# Side-chain swaps in a nanobody against a VapC45 protein

A helix-borne phenylalanine, with other aromatic residues close by, marks the site considered here on the VapC45 PIN like domain-containing protein from Enterobacterales.

Target sequence: MSLDTADFPLVWMRRNGRDTQAELAEFSALLARAEPFVLMTDRSVGDEGEEHDRDARTQVALWKRDNRAALKRWAKGMIMLEPDDAKRVAAEAFAEYGAKFWGYPILVAADEAAGRMLALTLLSK

Starting nanobody: QLQLVESGGGLVQAGGSMRLSCAASRNIGGYGVGWHRQAPGKQRELVAKILITYTDYADSVKGRFTISRDNTKNTVYLQMNSLKVEDTAVYYCAATFFFFGFDYWGQGTQVTVSS

In silico complex, binder last:
């Protein structure tokens, strides 16, 4: 996964990586900017057949614990773009579980224009 | 940590049916779950997935395989009908929670379809 900051404060998650530590290092660098941001993605949950590192959940949980204050302050949320109506309903339910884990809102939009509007709303809070 | 255990594999004649089970160590209602398979010498491929109530299938199995979930038993099933020799593979159950990929994998169960 790489974080594309060219459209900051909208930060696009481009591809899922297999190296959890590298992904968390990018996320740490993003938090170190000390500016509010919203994550954006157009990938559906479970579309990749890629396997993550063993213990990826544990690595992420420990990293999240160590970065809780920065996450709470700077990560205003995440927008998932899902144009398919049936997939969008499922993505919204899945996003509720993700939001509990990450501590920020995860919202689903049907297209990029709607997603950008939701992101601006999250940034205004 | 979520643990997944596959069962139900074995030997079956072509044209037959088989149901695989993926038992989870805790509630999986918020997880996306997929069945993958890997034949000898081939890349692992996603066969079927379920996210909440949404299901999707690889073209090679559409109409023959059905994925389903019983949250009261923390179990996901793969019903495989009209089995073909090319369905022979090790079948893996996988689940995802935070990354857009599968984070948890079972040990696999062998399915062998004889002609």

All structures and outcomes below are computed predictions rather than measurements, and real binding may differ. Each candidate is compared with the incumbent, the best design so far. Numbering runs sequentially along each chain and follows no antibody scheme.

## 1. Position 51

The first candidate swaps L to M at position 51 in CDR2. The leucine's partners are unknown, since the starting nanobody has no reliable placement on the target. The swap is expected to reduce affinity and is dropped. The methionine variant is also unplaced, so no contact explains the loss.

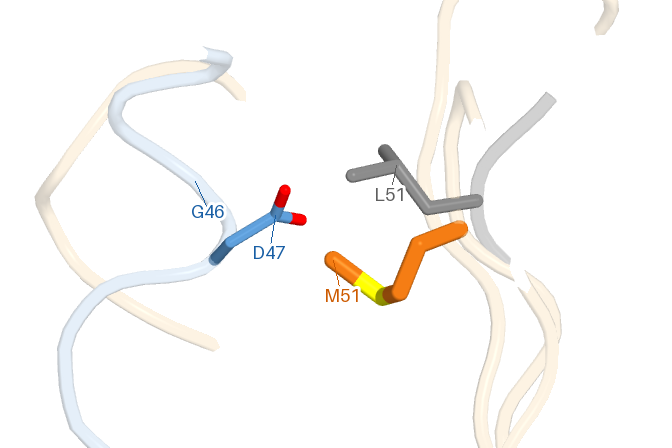
L to M at position 51 near target G46 and D47, with the old binder overlaid on the new pose (old side chain gray, new orange, target residues blue). Here and below, any dashes link polar atoms that lie close in one sampled model; the text follows the consensus of the predictions, so the two can differ.

## 2. Position 103

D to Q at position 103 removes a CDR3 charge that has no assignable partner. Predicted affinity is essentially unchanged, and the aspartate stays. The pose remains uncertain, so the result says little about this charge.

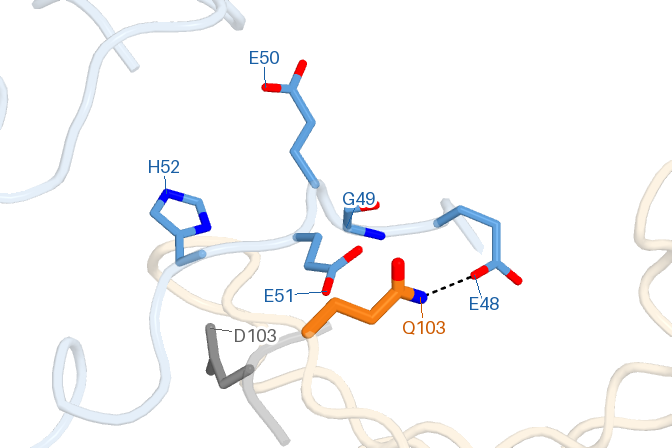
D to Q at position 103, with target E48 through H52.

## 3. Position 52

I to A at position 52 shortens a CDR2 side chain whose contacts are undefined. The swap is computed to be unfavorable and is set aside. Lost hydrophobic surface may matter, but there is no dependable pose to confirm it.

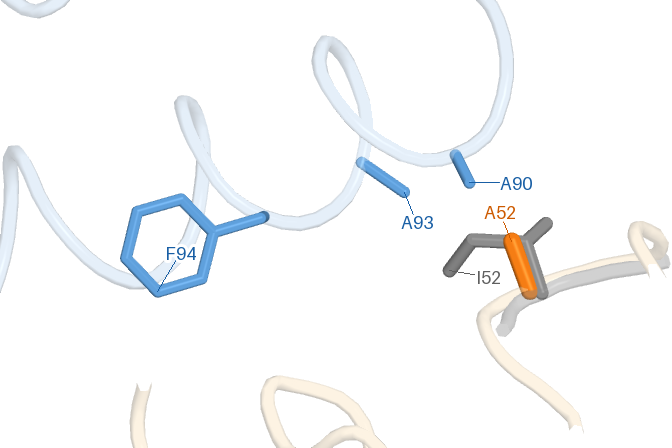
I to A at position 52, with target A90, A93 and F94.

## 4. Positions 102 and 104

This candidate combines F to I at position 102 with Y to W at position 104, replacing CDR3 aromatics with no established contacts. The pair is computed to be about neutral, leaving the incumbent in place. Neither new side chain can be located reliably against the target.

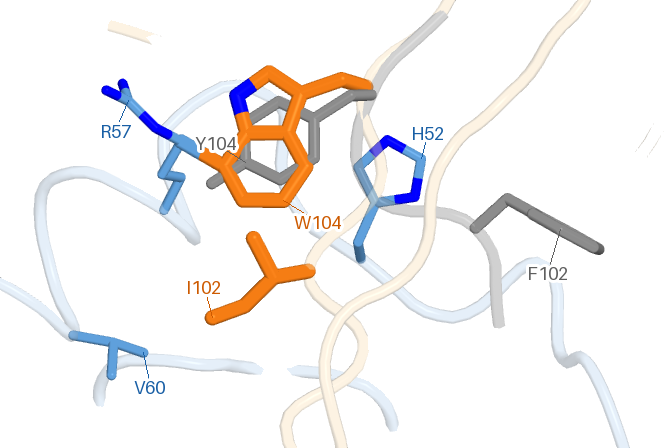
F to I at position 102 and Y to W at position 104 near target H52, R57 and V60, with the old binder overlaid on the new pose.

## 5. Positions 96 and 102

T to A at position 96 accompanies F to W at position 102, again at CDR3 residues without known partners. The result is a large predicted gain, and both swaps enter the incumbent.

The nanobody now adopts a defined pose. Its W102 rests against target G49 and hydrogen bonds to that residue's backbone, while its A96 only grazes the same glycine. The indole NH offers a donor that phenylalanine lacks, and alanine may help the loop settle, but this candidate alone cannot divide the credit.

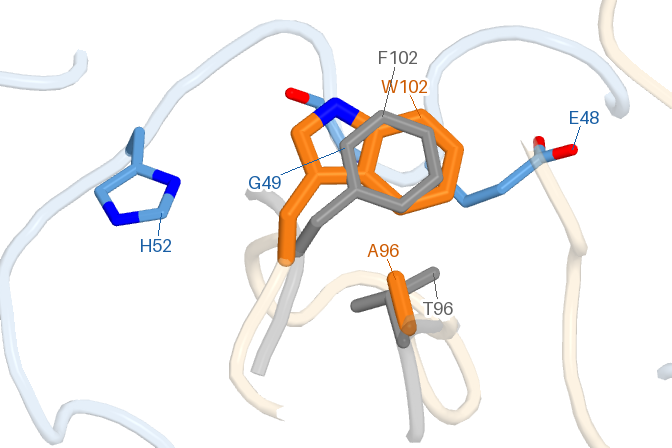
T to A at position 96 and F to W at position 102 near target E48, G49 and H52, with the old binder overlaid on the new pose.

## 6. Position 51

L to D at position 51 replaces a leucine that now lies against target V45 and F94. The swap is expected to reduce affinity sharply, and leucine is retained. The defined pose disappears, probably because a carboxylate is costly to bury against nonpolar side chains.

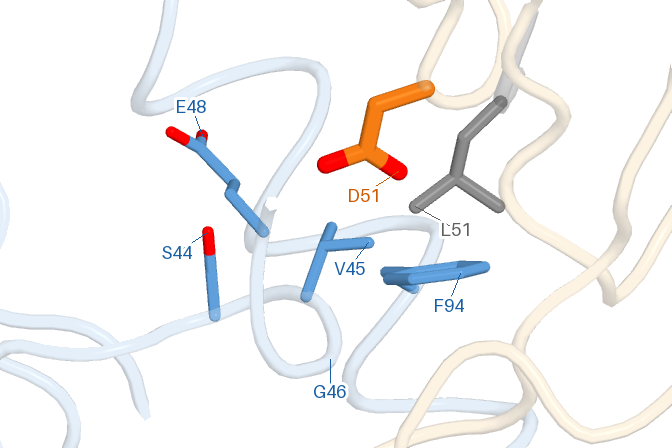
L to D at position 51, with target S44, V45, G46, E48 and F94.

## 7. Position 97

F to V at position 97 removes a CDR3 ring that contacts target R57, Y97 and F101. A large predicted loss follows, so the incumbent stands. The variant has no reliable pose. Valine is hydrophobic, but likely too short to reach the target's rings and without a flat face to offer the arginine.

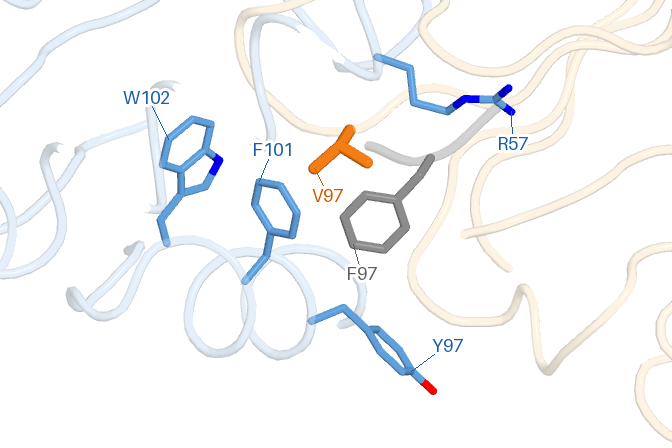
F to V at position 97, with target R57, Y97, F101 and W102.

## 8. Position 102

W to F at position 102 restores the starting residue in place of the tryptophan that hydrogen bonds to target G49. The reversal is computed to be unfavorable, and tryptophan stays.

The phenylalanine only skims target E48, G49, E51 and H52. Binder F100 loses its packing with target A56 and R57, although binder Y31 gains a hydrogen bond to that arginine. This isolates a benefit of tryptophan, plausibly from its size or its donor. Because a pose survives, binder A96 appears to contribute as well.

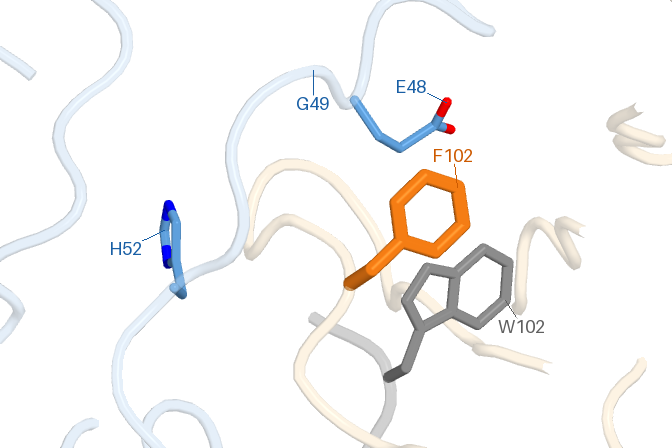
W to F at position 102, with target E48, G49 and H52.

## 9. Position 99

F to L at position 99 alters a CDR3 residue that contacts target R43, M80 and F94 and hydrogen bonds to the arginine through its own backbone. The swap is expected to enhance affinity and is carried forward.

Leucine settles against target S44, M78 and M80. Binder I52, Y54 and W102 gain packing with target F94, A86 and G46, respectively. Some contacts lapse, including the hydrogen bond from binder W102 to target G49, which therefore seems dispensable. A smaller aliphatic group may fit the methionines better and let CDR2 move closer.

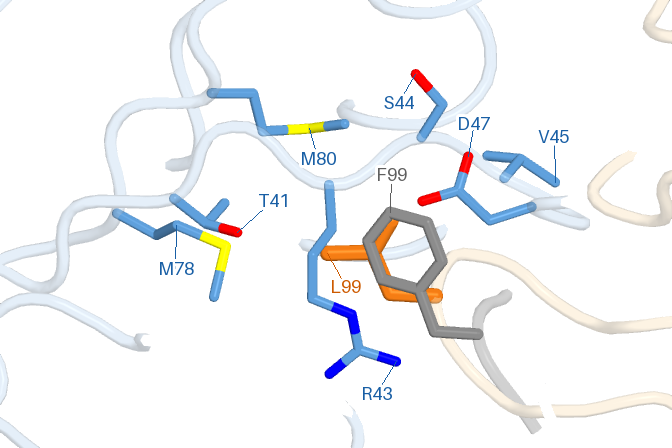
F to L at position 99, with target residues including R43, S44, V45, M78 and M80.

## 10. Position 98

F to N at position 98 changes a CDR3 residue surrounded by target M78, M80, F94, G98, W102 and I106. It is computed to be strongly unfavorable and is discarded. The nanobody can no longer be placed with confidence. A small polar amide would presumably leave this hydrophobic pocket underfilled and find few hydrogen-bond partners there.

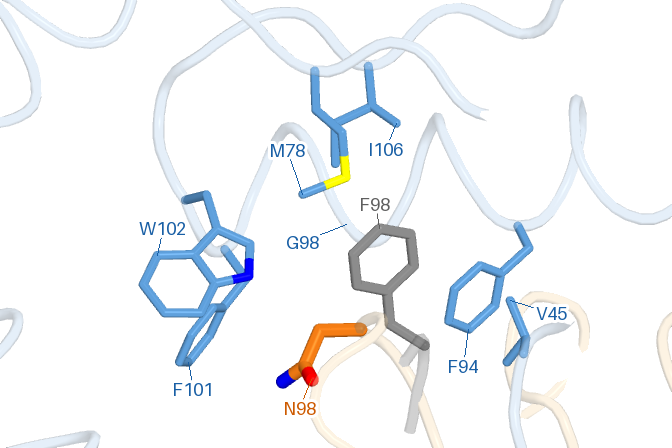
F to N at position 98, with target residues including M78, F94, G98, W102 and I106.

## 11. Position 100

I replaces another CDR3 ring in the swap F to I at position 100, where phenylalanine leans on target R57, V60 and F101. The outcome is a predicted loss, and the ring is kept.

Isoleucine meets target H52 instead. Binder K49 gains a salt bridge with target E48, but binder Y54, F97 and L99 lose packing with target A86, Y97 and S44, respectively. The branched side chain seems to shift the nanobody away from the helices and toward the acidic loop.

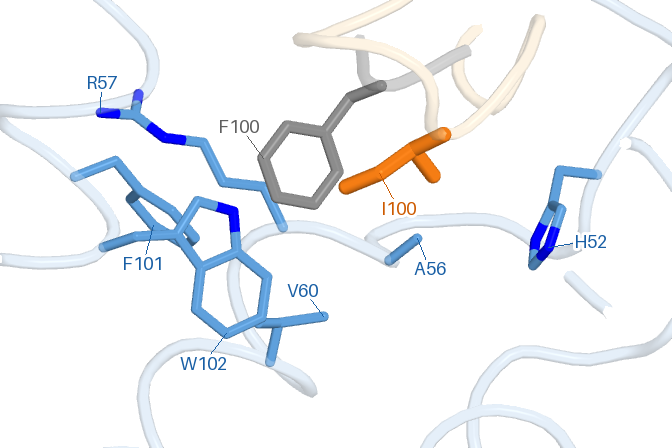
F to I at position 100, with target H52, A56, R57, V60, F101 and W102.

## 12. Position 29

G to R at position 29 adds a long, charged side chain where CDR1 only brushes target Y97. Expected affinity hardly moves, and glycine remains. The arginine does lie against the tyrosine, but the cost of ordering a flexible side chain may cancel the benefit.

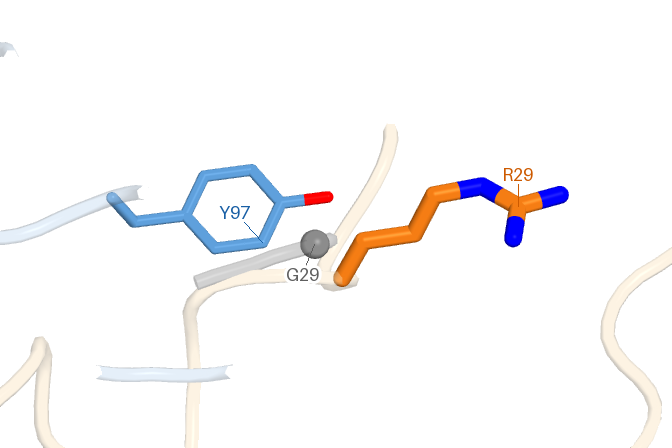
G to R at position 29, with target Y97.

## 13. Position 103

D to N at position 103 neutralizes an aspartate now in light contact with target H52, D53, A56 and R57. The predicted loss is large, and the incumbent is unchanged.

Asparagine hydrogen bonds to the backbone of target D53, and binder K49 pairs with target E48. Meanwhile, binder I52, Y54 and F97 lose packing with target A90, A86 and Y97, respectively. The negative charge near target R57 may help orient the nanobody. If so, the earlier glutamine could have been neutral because there was no settled pose to disturb.

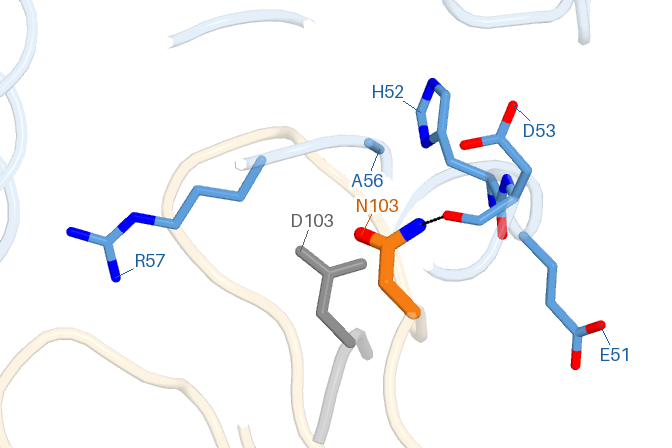
D to N at position 103, with target E51, H52, D53, A56 and R57.

## 14. Position 56

D to E at position 56 lengthens a CDR2 residue that has no persistent contact with the target. This swap is computed to be favorable and joins the incumbent.

Glutamate just reaches target K87. Hydrogen bonds also appear between binder K49 and the backbone of target V45, and between the backbone of binder L99 and target R43. The extra methylene may bring opposite charges closer, although so light a contact is an incomplete explanation.

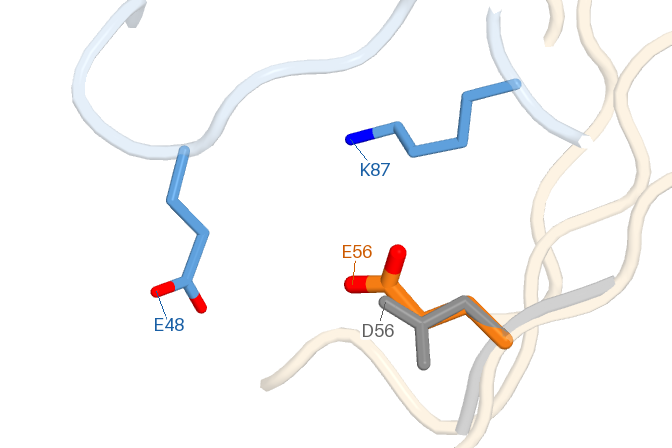
D to E at position 56, with target E48 and K87.

## 15. Positions 30 and 52

G to P at position 30 in CDR1 is paired with I to A at position 52. The glycine grazes target F94 and Y97, while the isoleucine covers target A90, A93 and F94. No clear change in affinity is predicted, and neither swap is adopted.

Proline sits against target Y97, and alanine retains target A90. Binder Y104 replaces binder Y31 in hydrogen bonding to target R57. Since this alanine alone is unfavorable in the starting design, proline may be offsetting lost packing, but their effects are not separated here.

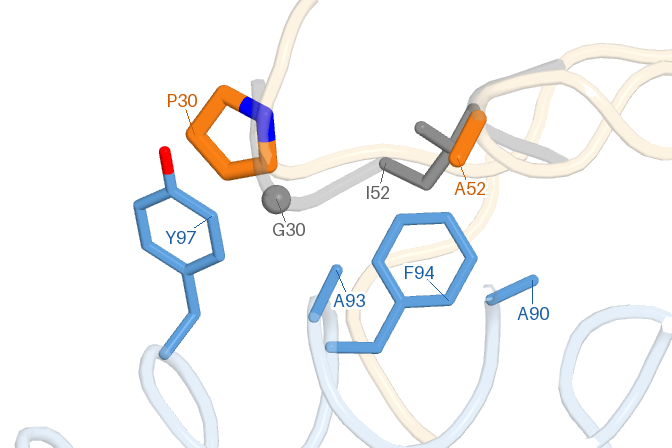
G to P at position 30 and I to A at position 52, with target A90, A93, F94 and Y97.

## 16. Positions 51 and 97

L to M at position 51 comes with F to Y at position 97. The leucine contacts target V45 and F94, and the phenylalanine contacts target R57, Y97 and F101. Together the swaps are expected to reduce affinity greatly, and both are dropped.

No trustworthy pose remains. Methionine is already unfavorable in the first candidate, and the added hydroxyl may be hard to accommodate, but the loss cannot be assigned to either alone.

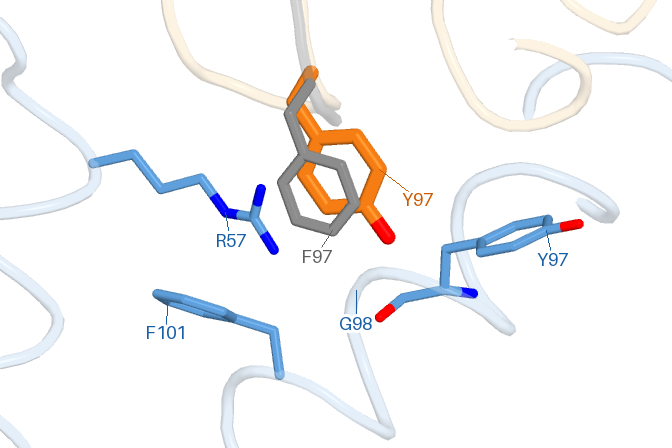
F to Y at position 97 near target R57, Y97, G98 and F101, with the variant overlaid on the incumbent's pose.

## 17. Positions 99 and 102

This candidate carries L to D at position 99 and W to D at position 102. The leucine lies against target R43, S44, V45 and M80, and the tryptophan against target G46. The pair is computed to be highly unfavorable, so both residues stay.

The placement again becomes uncertain. Likely causes are the removal of hydrophobic bulk and repulsion from target D47 and E48, though each swap's share is unknown.

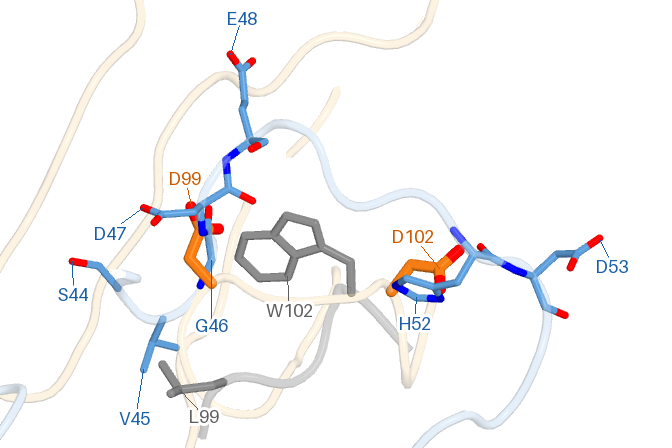
L to D at position 99 and W to D at position 102 near target S44 through E48, H52 and D53, with the variant overlaid on the incumbent's pose.

## 18. Positions 30 and 56

G to V at position 30 is combined with E to Q at position 56. The glycine lightly touches target F94 and Y97, as the glutamate does target K87. The combination gives a predicted loss and is not kept.

Valine rests on target Y97, while glutamine finds no lasting partner. Losing the attraction to the lysine would fit the earlier gain with glutamate, but valine could also strain CDR1.

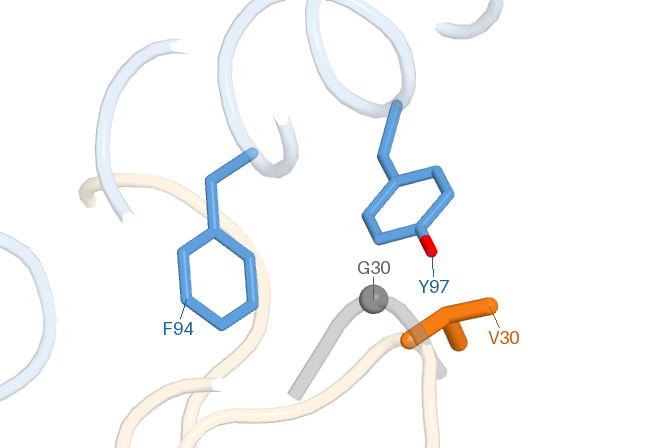
G to V at position 30, with target F94 and Y97.

## The resulting design and what the target favors

The best design overall is candidate 14: QLQLVESGGGLVQAGGSMRLSCAASRNIGGYGVGWHRQAPGKQRELVAKILITYTEYADSVKGRFTISRDNTKNTVYLQMNSLKVEDTAVYYCAAAFFLFGWDYWGQGTQVTVSS

It carries D to E at position 56, T to A at position 96, F to L at position 99 and F to W at position 102. It shows a large predicted gain over the start and has a confidently modelled interface.

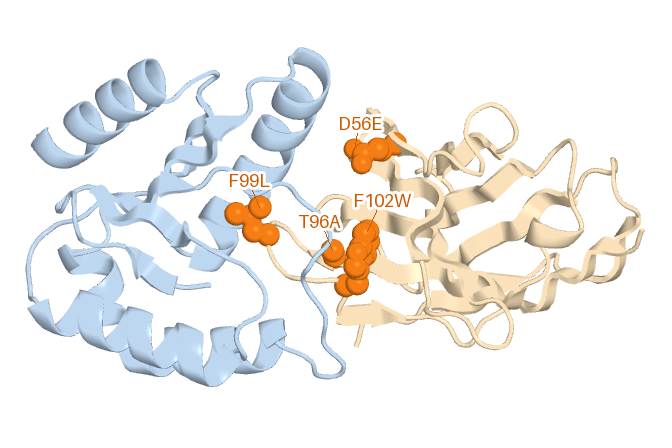
The final complex, with the target pale blue, the binder pale orange and the side chains that differ from the start as orange spheres.

The predictions favor a hydrophobic CDR3 with a specific shape at each position. Binder F98 fills the pocket lined by target M78, M80, F94, W102 and I106, while binder F97 and F100 set their rings against target R57 and F101. Leucine is preferred to phenylalanine at binder position 99, and tryptophan to phenylalanine at 102, beside the target's acidic loop. Alanine at binder position 96 probably supports this arrangement.

In CDR2, the favored nonpolar residues L51 and I52 flank target F94, and binder Y54 extends the interface to target A86 and K87. Hydrogen bonds link binder Y31 to target R57 and binder K49 to the backbone of target V45 and G46. Negative charge is favored at the edges, with binder E56 near target K87 and binder D103 near target H52 and R57.

The predictions disfavor polar or charged side chains in the hydrophobic center, branched aliphatic replacements for binder F97 or F100, and an amide in place of binder D103 once the pose is established. Extra CDR1 packing against target Y97 brings no net predicted gain in the candidates that add it.